# An antibody Fv against NEQ431

This site on NEQ431, a UPF0215 protein from Nanoarchaeum equitans, posed a mixed chemical problem: a binder had to cover hydrophobic side chains while satisfying acids, bases and exposed backbone nearby. All structures and binding outcomes here came from computed models of the complex, not from measurement.

Target: MKKFARFIGIDDGYFVRNVHKKTKLIGAITKHTILDGVLSREITIDGDDVSEKIIDMIKNSNHYYQIRGIILYGITFAGFNIADVELIYKNLGLPIIIVMERPPKDIFYKAIEKYKPNGIELIKKAGPIYKTKTPFGYTYYQVYGIDKDTASNIINNLAIVSKIPEPARVAHMIARGVTKGDSSKPRAGGDSNPGPAG

Starting Fv: VH: QVQLQESGPGLVKPSETLSLTCTVSGGSISDYYVHWVRQAPGKGLEWLGVIYYSGSTDYNTPFTSRLTISVDTSKNQFSLKLSSVTAADTAVYYCARDEYTKEYGSGYTWEGYFDYWGQGTLVTVSS VL: EIVLTQSPDFQSVTPKEKVTITCRASQSIGSYIHWYQQKPDQSPKLLIKYASESFSGIPSRFSGSGSGTDFTLTINSLEAEDAATYYCQQSDSWPYTFGQGTKLEIK

Predicted structure:
């Protein structure tokens, strides 16, 4: 991947279910690993609007024609607001990489079955979960509109301080900062590798 | 630093309700999940259930009809009630913390391991 | 429910020996296994998270390995304070379950 390529990382903000109705959706645009722009929208907690908000946020941005791909920090946003990678790809023509620190647990799939059964089809559209080794450990990912080996190279080029690529890592930090007031995660006990908020 | 402390009666009569409280200090309960785990004397560890900040719960199957876990956010306290107890419910009862993490973006995203445990409280079910 | 079967149930060991404890899951759980040490009259203490990640402050003689269904806790060069009961715990599925425990005693 060329060091001038732009990617947008996407994550949602902090929320407390049954207290908040909406939270922020943040897009962090990087030129390689350097932050070049920030986009924001609001999305509905446990709603169905994240895909349309991603499309609107990118398509109406000054960066649309320079962005080479979308890096989603997970497939779920604001609880059970689940990205439709097919819809996003059809509307934007941009490859999609979904990144995560660990593959979803059985508990996650059971919760989707119970609380958001129409989301099962959306999860299936994202295809199989792959893994790639980075200097920071294994990163797990799914792809849409791009082959898994090209996505692995992109992840490795953009993962410079954690196994999560910079666009998604920075989106997470900004989203948490603007919704909780501090991007730092509360200390839980020993962690030898700092989290995204670092 | 986060500290968990179980409290409640050490002796409960058969057929009555076992009632325990877990008091959390040194942190906000909105940032993690508290689970209840027990250990019968000389036996292994048994997971009982969990409560989320929202008030929703997941219980181990044998306990679904007898177990109630609740939270009082104003007191930073979690409660466990186990009804219709027998001698088989004699155990050390622990509350344990499973920290919130944002790795997949849902309210069911958590570490899955217990980094802090209370000291445990022995409850004996006896006539 | 996922059953975790540990082996052995009990082992009497000599200091400085290498000790291996296994945990087998009744179905694949990825790397969602964690290891605890419990000494008499104490709460469990986390040693290893996610099959192989050492928890903060844990001596380097403790290590974990495995994925899927077969997992191993290894104690390299056992020390006297390592006499305890060891448990594996899975977090892939509700209910969370523990292995039956492995008791280590010092000869």
């Amino acid at each position: 991947m060329k060091k001038f390529a732009r990617f947008i990382g996407i994550d949602d903000g902090y929320f407390v279910r049954n207290v908040h109705k909406k939270t922020k959706l943040i897009g962090a645009i990087t030129k390689h690993t350097i932050l070049d722009g920030v986009l924001s929208r609001e999305i509905t907690i446990d709603g169905d609007d994240v895909s349309e908000k991603i499309i609107d946020m990118i398509k109406n941005s000054n960066h649309y024609y320079q962005i080479r791909g979308i890096i989603l920090y997970g497939i779920t946003f604001a609880g059970f607001n689940i990205a439709d990678v097919e819809l996003i790809y059809k509307n934007l023509g941009l490859p999609i990489i979904i990144v995560m620190e660990r593959p979803p647990k059985d508990i996650f799939y059971k919760a989707i079955e119970k609380y958001k059964p129409n989301g099962i089809e959306l999860i299936k559209k994202a295809g199989p979960i792959y893994k790639t080794k980075t200097p920071f450990g294994y990163t797990y990912y799914q792809v849409y509109g791009i082959d898994k080996d090209t996505a692995s190279n992109i992840i490795n080029n953009l993962a410079i301080v954690s196994k999560i690529p910079e666009p998604a890592r920075v989106a997470h930090m900004i989203a948490r900062g603007v919704t909780k007031g501090d991007s730092s995660k509360p200390r839980a006990g020993g962690d030898s590798n700092p989290g995204p908020a670092g | 630093q986060v500290q968990l402390q179980e409290s409640g009666p050490g002796l409960v009569k058969p057929s009555e309700t076992l009632s325990l409280t877990c008091t959390v200090s040194g942190g906000s309960i909105s940032d993690y999940y508290v689970h209840w785990v027990r250990q019968a004397p000389g036996k292994g560890l048994e997971w009982l259930g969990v409560i989320y900040y929202s008030g929703s719960t997941d219980y181990n199957t044998p306990f679904t009809s007898r177990l109630t876990i609740s939270v009082d956010t104003s007191k930073n306290q979690f409660s466990l009630k186990l009804s219709s107890v027998t001698a088989a419910d004699t155990a050390v009862y622990y509350c344990a913390r499973d920290e919130y993490t944002k790795e997949y973006g849902s309210g069911y995203t958590w570490e899955g391991y217990f980094d802090y445990w209370g000291q445990g409280t022995l409850v004996t079910v006896s006539s | 429910e996922i059953v975790l079967t540990q082996s052995p149930d009990f082992q009497s060991v000599t200091p400085k020996e290498k000790v291996t404890i296994t945990c087998r899951a009744s179905q694949s759980i990825g790397s969602y296994i964690h290891w605890y040490q419990q000494k008499p009259d104490q709460s469990p203490k986390l040693l290893i998270k996610y099959a192989s990640e050492s928890f903060s402050g844990i001596p380097s003689r403790f290590s974990g390995s495995g994925s899927g269904t077969d997992f191993t806790l290894t104690i390299n060069s056992l020390e006297a304070e390592d006499a305890a009961t060891y448990y594996c715990q899975q977090s892939d599925s509700w209910p969370y379950t523990f292995g039956q425990g492995t008791k280590l005693e010092i000869k």

Numbering ran sequentially along each chain. Initially, heavy-chain K102 in CDR-H3 paired with target D11 and D12, while heavy-chain Y104 lay among target I75, M100, P104 and F108. The light chain mainly covered the target stretch from R102 to I107.

## CDR-H2, CDR-H3 and the surroundings of target R102

Variant 1 carried heavy-chain S54E, replacing a serine that grazed target N18. It came out about level with the start in the prediction. The glutamate lay against target R17 without forming a salt bridge, and the Fv moved, making contact gains and losses that may have cancelled.

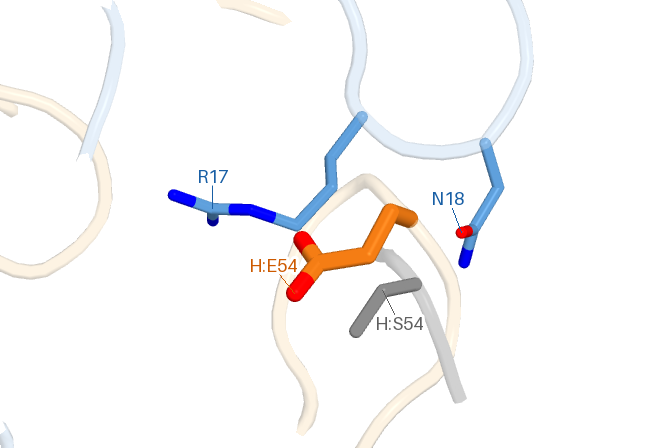
Heavy-chain S54E beside target R17 and N18, with the old side chain gray, the new one orange and target residues blue. Each close-up shows one of several predicted models, with close polar atoms joined by dashes; some don't hold up in repeat predictions, and the text doesn't count them.

Variant 2 combined heavy-chain G105L with light-chain Y50E/F55L. The glycine had skimmed target T76, the tyrosine had rested on target R102, and the phenylalanine had brushed target G190. These swaps were expected to reduce affinity greatly and were dropped. No reliable binding arrangement emerged. Crowding at the glycine or loss of the aromatic rings could have been responsible.

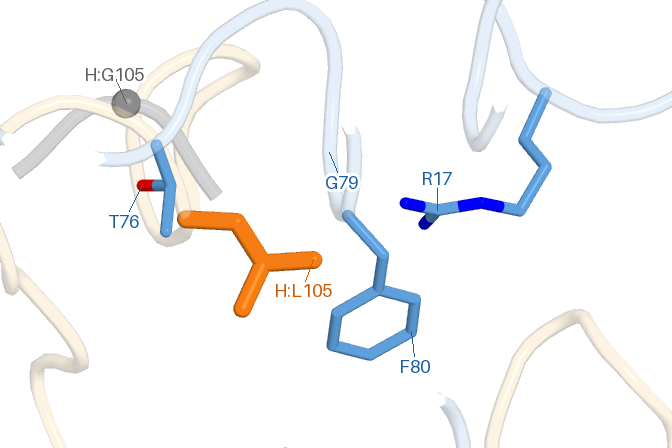
Heavy-chain G105L with target R17, T76, G79 and F80.

In variant 3, heavy-chain Y100T changed a residue with a backbone hydrogen bond to target K185, and light-chain S31D changed one with no regular partner. Predicted affinity hardly moved, so the start remained the working design. The aspartate formed a salt bridge with target R102, perhaps offset by the threonine's fainter contact with target K185.

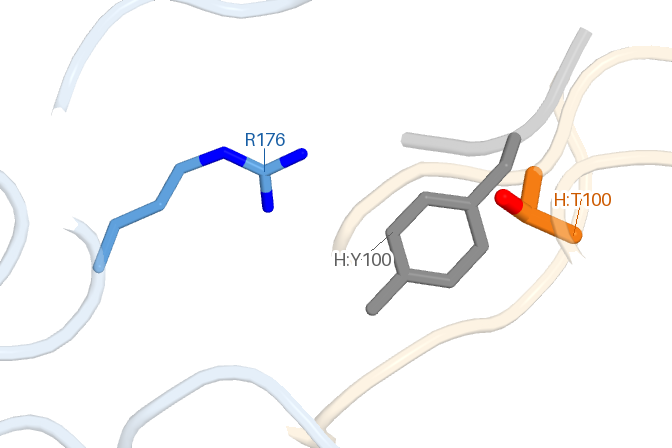
Heavy-chain Y100T with target R176.

## The CDR-H3 aromatics and the light-chain loops

Variant 4 joined heavy-chain Y108W/T109I to light-chain D92N. The tyrosine had covered target F80, A111 and Y115, the threonine had been unengaged, and the aspartate had paired backbone to backbone with target D106 and I107. The prediction was essentially a tie, and the swaps were not kept. In a shifted complex, the tryptophan met target R102 and the isoleucine covered target F80 and F108, apparently redistributing the packing. The asparagine preserved the backbone pairing.

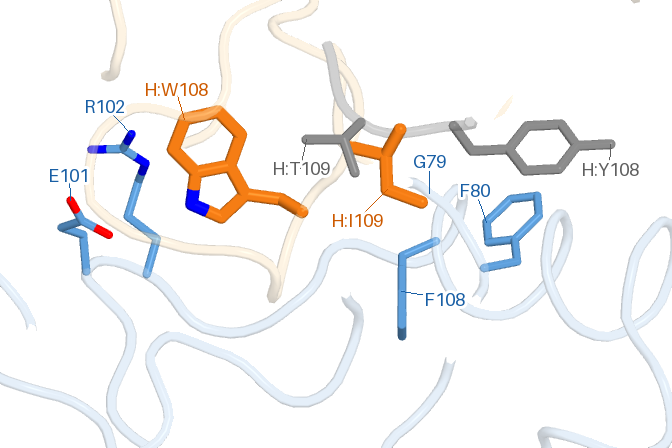
Heavy-chain Y108W/T109I near target F80, R102 and F108, with the old binder laid onto the new pose.

Variant 5 repeated heavy-chain Y108W and light-chain D92N alongside heavy-chain E99S, at a glutamate that had just reached target K185. It came out ahead in the prediction and became the working design. Neither the serine nor the tryptophan held a lasting contact, while the asparagine added a hydrogen bond to the backbone of target D106. A neutral amide plausibly suited that acidic neighbor better than a carboxylate, although variant 4 had contained it without a net gain.

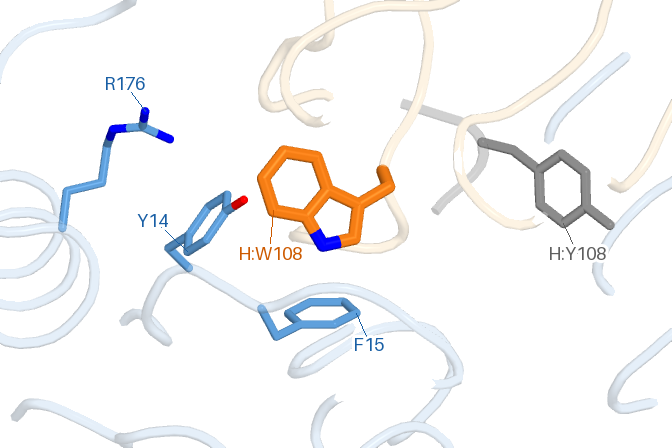
Heavy-chain Y108W with target Y14, F15 and R176, the old binder overlaid on the new pose.

Variant 6 introduced heavy-chain S99E/Y100E/T109I/W110F and light-chain G30D. Of the replaced residues, only the tryptophan had still been engaged, lying on target I107 with a backbone hydrogen bond to target K105. The set was expected to enhance affinity slightly and was carried forward. Heavy-chain E100 formed a salt bridge with target R187, heavy-chain I109 met target F108, and light-chain D30 met target P103. The phenylalanine kept the backbone bond, and a shift brought heavy-chain W108 onto target Y115. Several small gains may have added up.

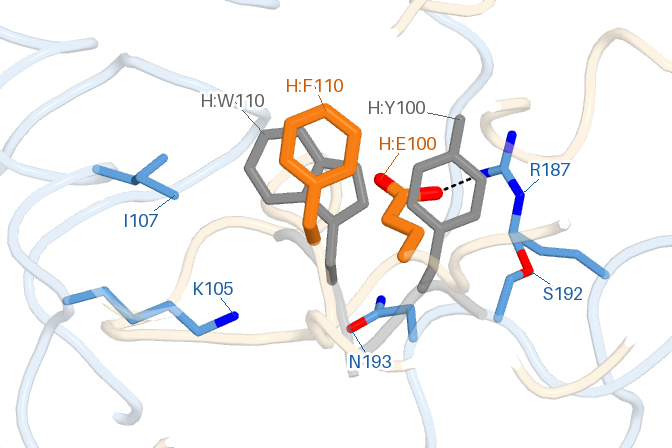
Heavy-chain Y100E/W110F with target K105, I107 and R187.

## CDR-H2 and the rim of the site

Variant 7 made heavy-chain S54T/Y116S and light-chain Y96F. The serine had brushed target N18, heavy-chain Y116 now lacked a partner, and light-chain Y96 had touched target I107. Expected affinity was little changed, and the working design stood. The threonine hydrogen-bonded to target Y115 and the phenylalanine stayed on target I107. However, heavy-chain Y104 lost its hold on target I75 and T76, possibly cancelling any benefit.

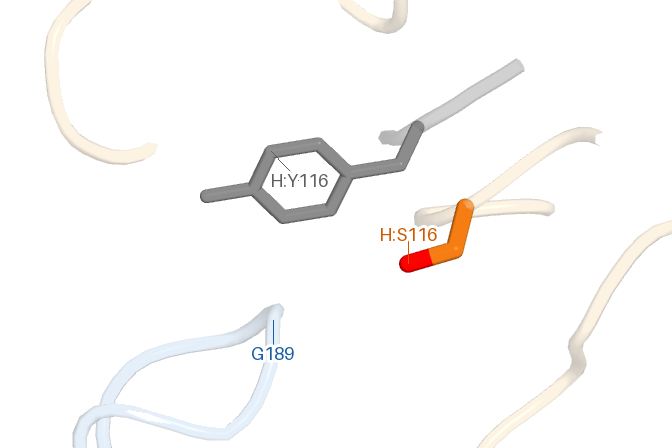
Heavy-chain Y116S beside target G189.

Heavy-chain V50Y/D58E, variant 8, replaced an unengaged valine and an aspartate salt-bridged to target K114. It drew level in the prediction and was set aside. The tyrosine found no partner, and the longer glutamate lost the bridge. As the Fv moved, heavy-chain D31 paired with target K180, which may have compensated.

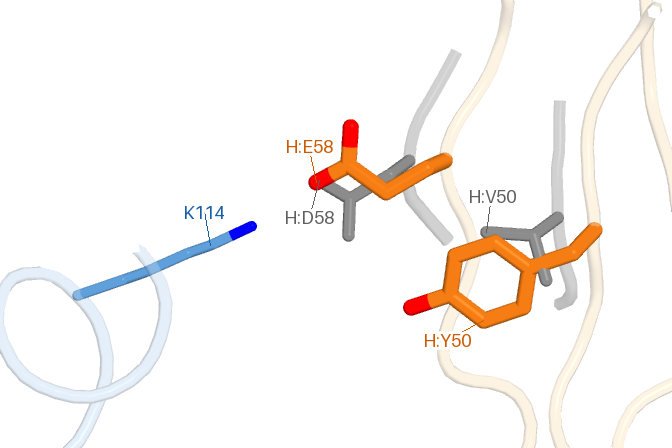
Heavy-chain V50Y/D58E with target K114.

Variant 9 paired heavy-chain T101Y, at a threonine without a persistent contact, with light-chain D30G, at the aspartate on target P103. It came out behind in the prediction. The tyrosine only grazed target R187, the glycine lost the proline contact, and heavy-chain W108 left target Y115. The bulky ring may have disturbed the seating of CDR-H3.

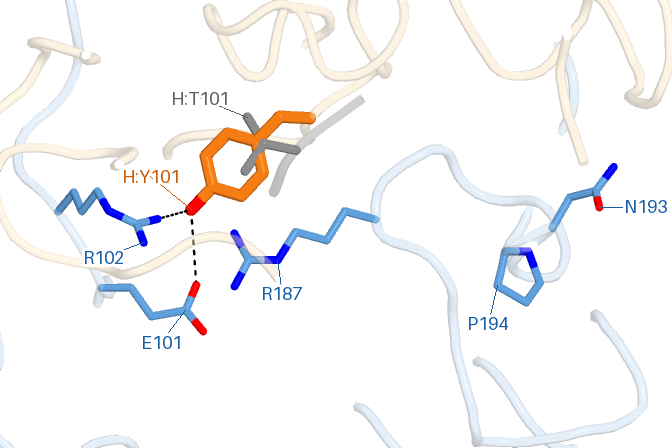
Heavy-chain T101Y among target E101, R102 and R187.

Light-chain D30L/W94L, variant 10, altered residues resting on target P103 and I107, respectively. A slight reduction in affinity was expected, and the working design again stayed. Both leucines kept those partners, but heavy-chain W108 lost target R17, F80 and Y115, suggesting an indirect cost from repositioning the Fv.

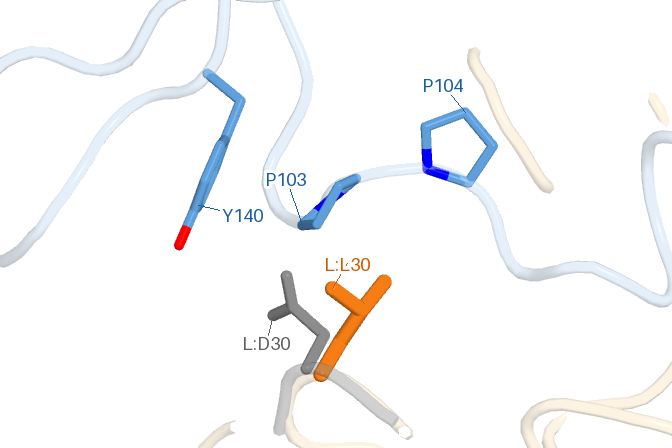
Light-chain D30L with target P103, P104 and Y140.

Variant 11 carried heavy-chain S30T/V50Y/S54T/S56D. The three serines had lightly touched target V16, N18 and Y115, in that order, and the valine had no partner. This combination was expected to enhance affinity and became the working design. Heavy-chain T30 hydrogen-bonded to target Y14 and lay against V16, heavy-chain T54 met target R17, and the other new residues added no contacts. Nearby, heavy-chain Y53 engaged target V16 and the R17 backbone, and heavy-chain D31 paired with target K180. Threonine's extra methyl group may have suited this loop, though no swap was isolated.

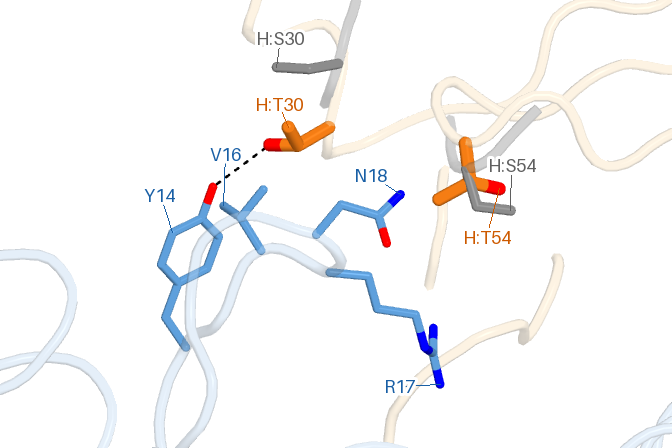
Heavy-chain S30T/S54T with target Y14, V16, R17 and N18.

## The middle of CDR-H3 and the CDR-L1 edge

Variant 12 was heavy-chain S106Q alone. The serine had hydrogen-bonded to target D12, T76, A78 and G79. Modelled affinity stayed about the same, and serine was retained. Glutamine reached the backbone of target G13 and F15, but heavy-chain K102 lost its salt bridges to target D11 and D12. The longer side chain seemed to exchange one polar network for another.

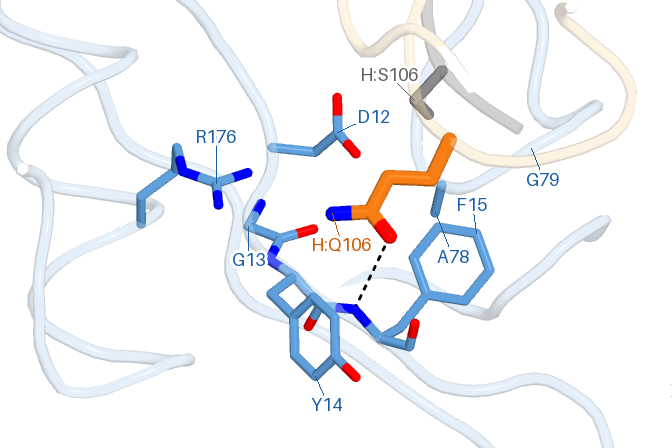
Heavy-chain S106Q with target D12, G13, Y14, F15 and G79.

Variant 13 combined heavy-chain D58E, at an aspartate by now unpaired, with light-chain D30G, at the contact with target P103. It came out neither ahead nor behind in the prediction and was not adopted. Neither new residue engaged the target, suggesting that this proline contact was dispensable.

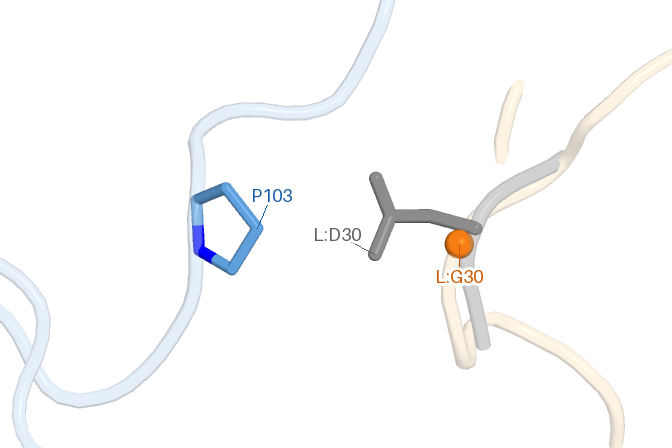
Light-chain D30G beside target P103.

Variant 14 put heavy-chain T101Q with light-chain D30G/Y96F. The threonine had no regular partner, while the light-chain residues had touched target P103 and I107. The prediction placed it behind the working design. Glutamine bonded to the backbone of target R187, but heavy-chain K102 came near that like-charged arginine, and heavy-chain S106 lost its bond to target D12. These disturbances probably outweighed the new bond.

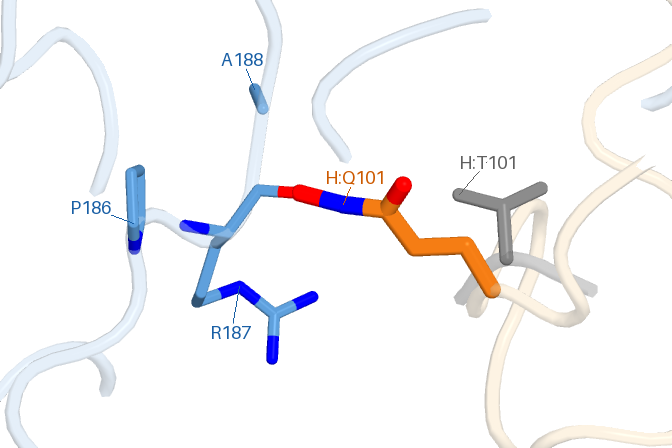
Heavy-chain T101Q with target P186, R187 and A188.

Variant 15 replaced the same three residues, using heavy-chain T101V with light-chain D30G/Y96F. It too was expected to reduce affinity and was dropped. The Fv bound in a different arrangement, with valine along target G190 to N193. Both light-chain swaps had appeared in neutral variants, so suspicion fell on the loss of heavy-chain T101, which may have helped shape the loop.

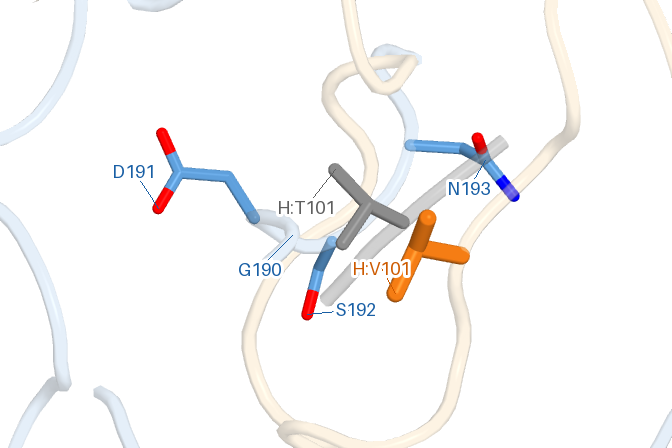
Heavy-chain T101V with target G190, D191, S192 and N193.

## The whole interface

Variant 11 was the best overall and came out far ahead of the start in the prediction, with a confidently modelled interface. It carried heavy-chain S30T/V50Y/S54T/S56D/Y100E/Y108W/T109I/W110F and light-chain G30D/D92N.

Final Fv: VH: QVQLQESGPGLVKPSETLSLTCTVSGGSITDYYVHWVRQAPGKGLEWLGYIYYTGDTDYNTPFTSRLTISVDTSKNQFSLKLSSVTAADTAVYYCARDEETKEYGSGWIFEGYFDYWGQGTLVTVSS VL: EIVLTQSPDFQSVTPKEKVTITCRASQSIDSYIHWYQQKPDQSPKLLIKYASESFSGIPSRFSGSGSGTDFTLTINSLEAEDAATYYCQQSNSWPYTFGQGTKLEIK

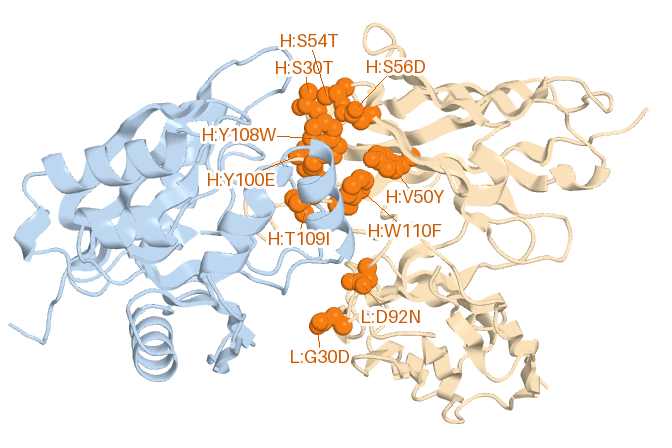
The final complex, with the target pale blue, the binder pale orange and side chains differing from the start as orange spheres.

The predictions favored a CDR-H3 that answered both chemistries of the site. On the heavy chain, that meant a cation at 102 for target D11 and D12, an aromatic at 104 for the pocket around target I75, and a hydrogen-bonding residue at 106. Hydrophobic side chains at heavy-chain 108 to 110 covered target F80, I107, F108 and Y115, while threonines at heavy-chain 30 and 54 met the target loop from Y14 to R17.

On the light chain, the favored design surrounded target R102 with Y32, Y50 and acidic E53. It placed a neutral amide at light-chain 92 beside target D106, and aromatics at light-chain 94 and 96 against target I107.

The models argued most strongly against enlarging heavy-chain G105 while removing the CDR-L2 aromatics. They also disfavored variants that replaced heavy-chain T101 and, mildly, the leucine pair at light-chain 30 and 94, although none of these swaps was tested alone. New contacts brought no predicted gain when the central CDR-H3 contacts loosened in exchange.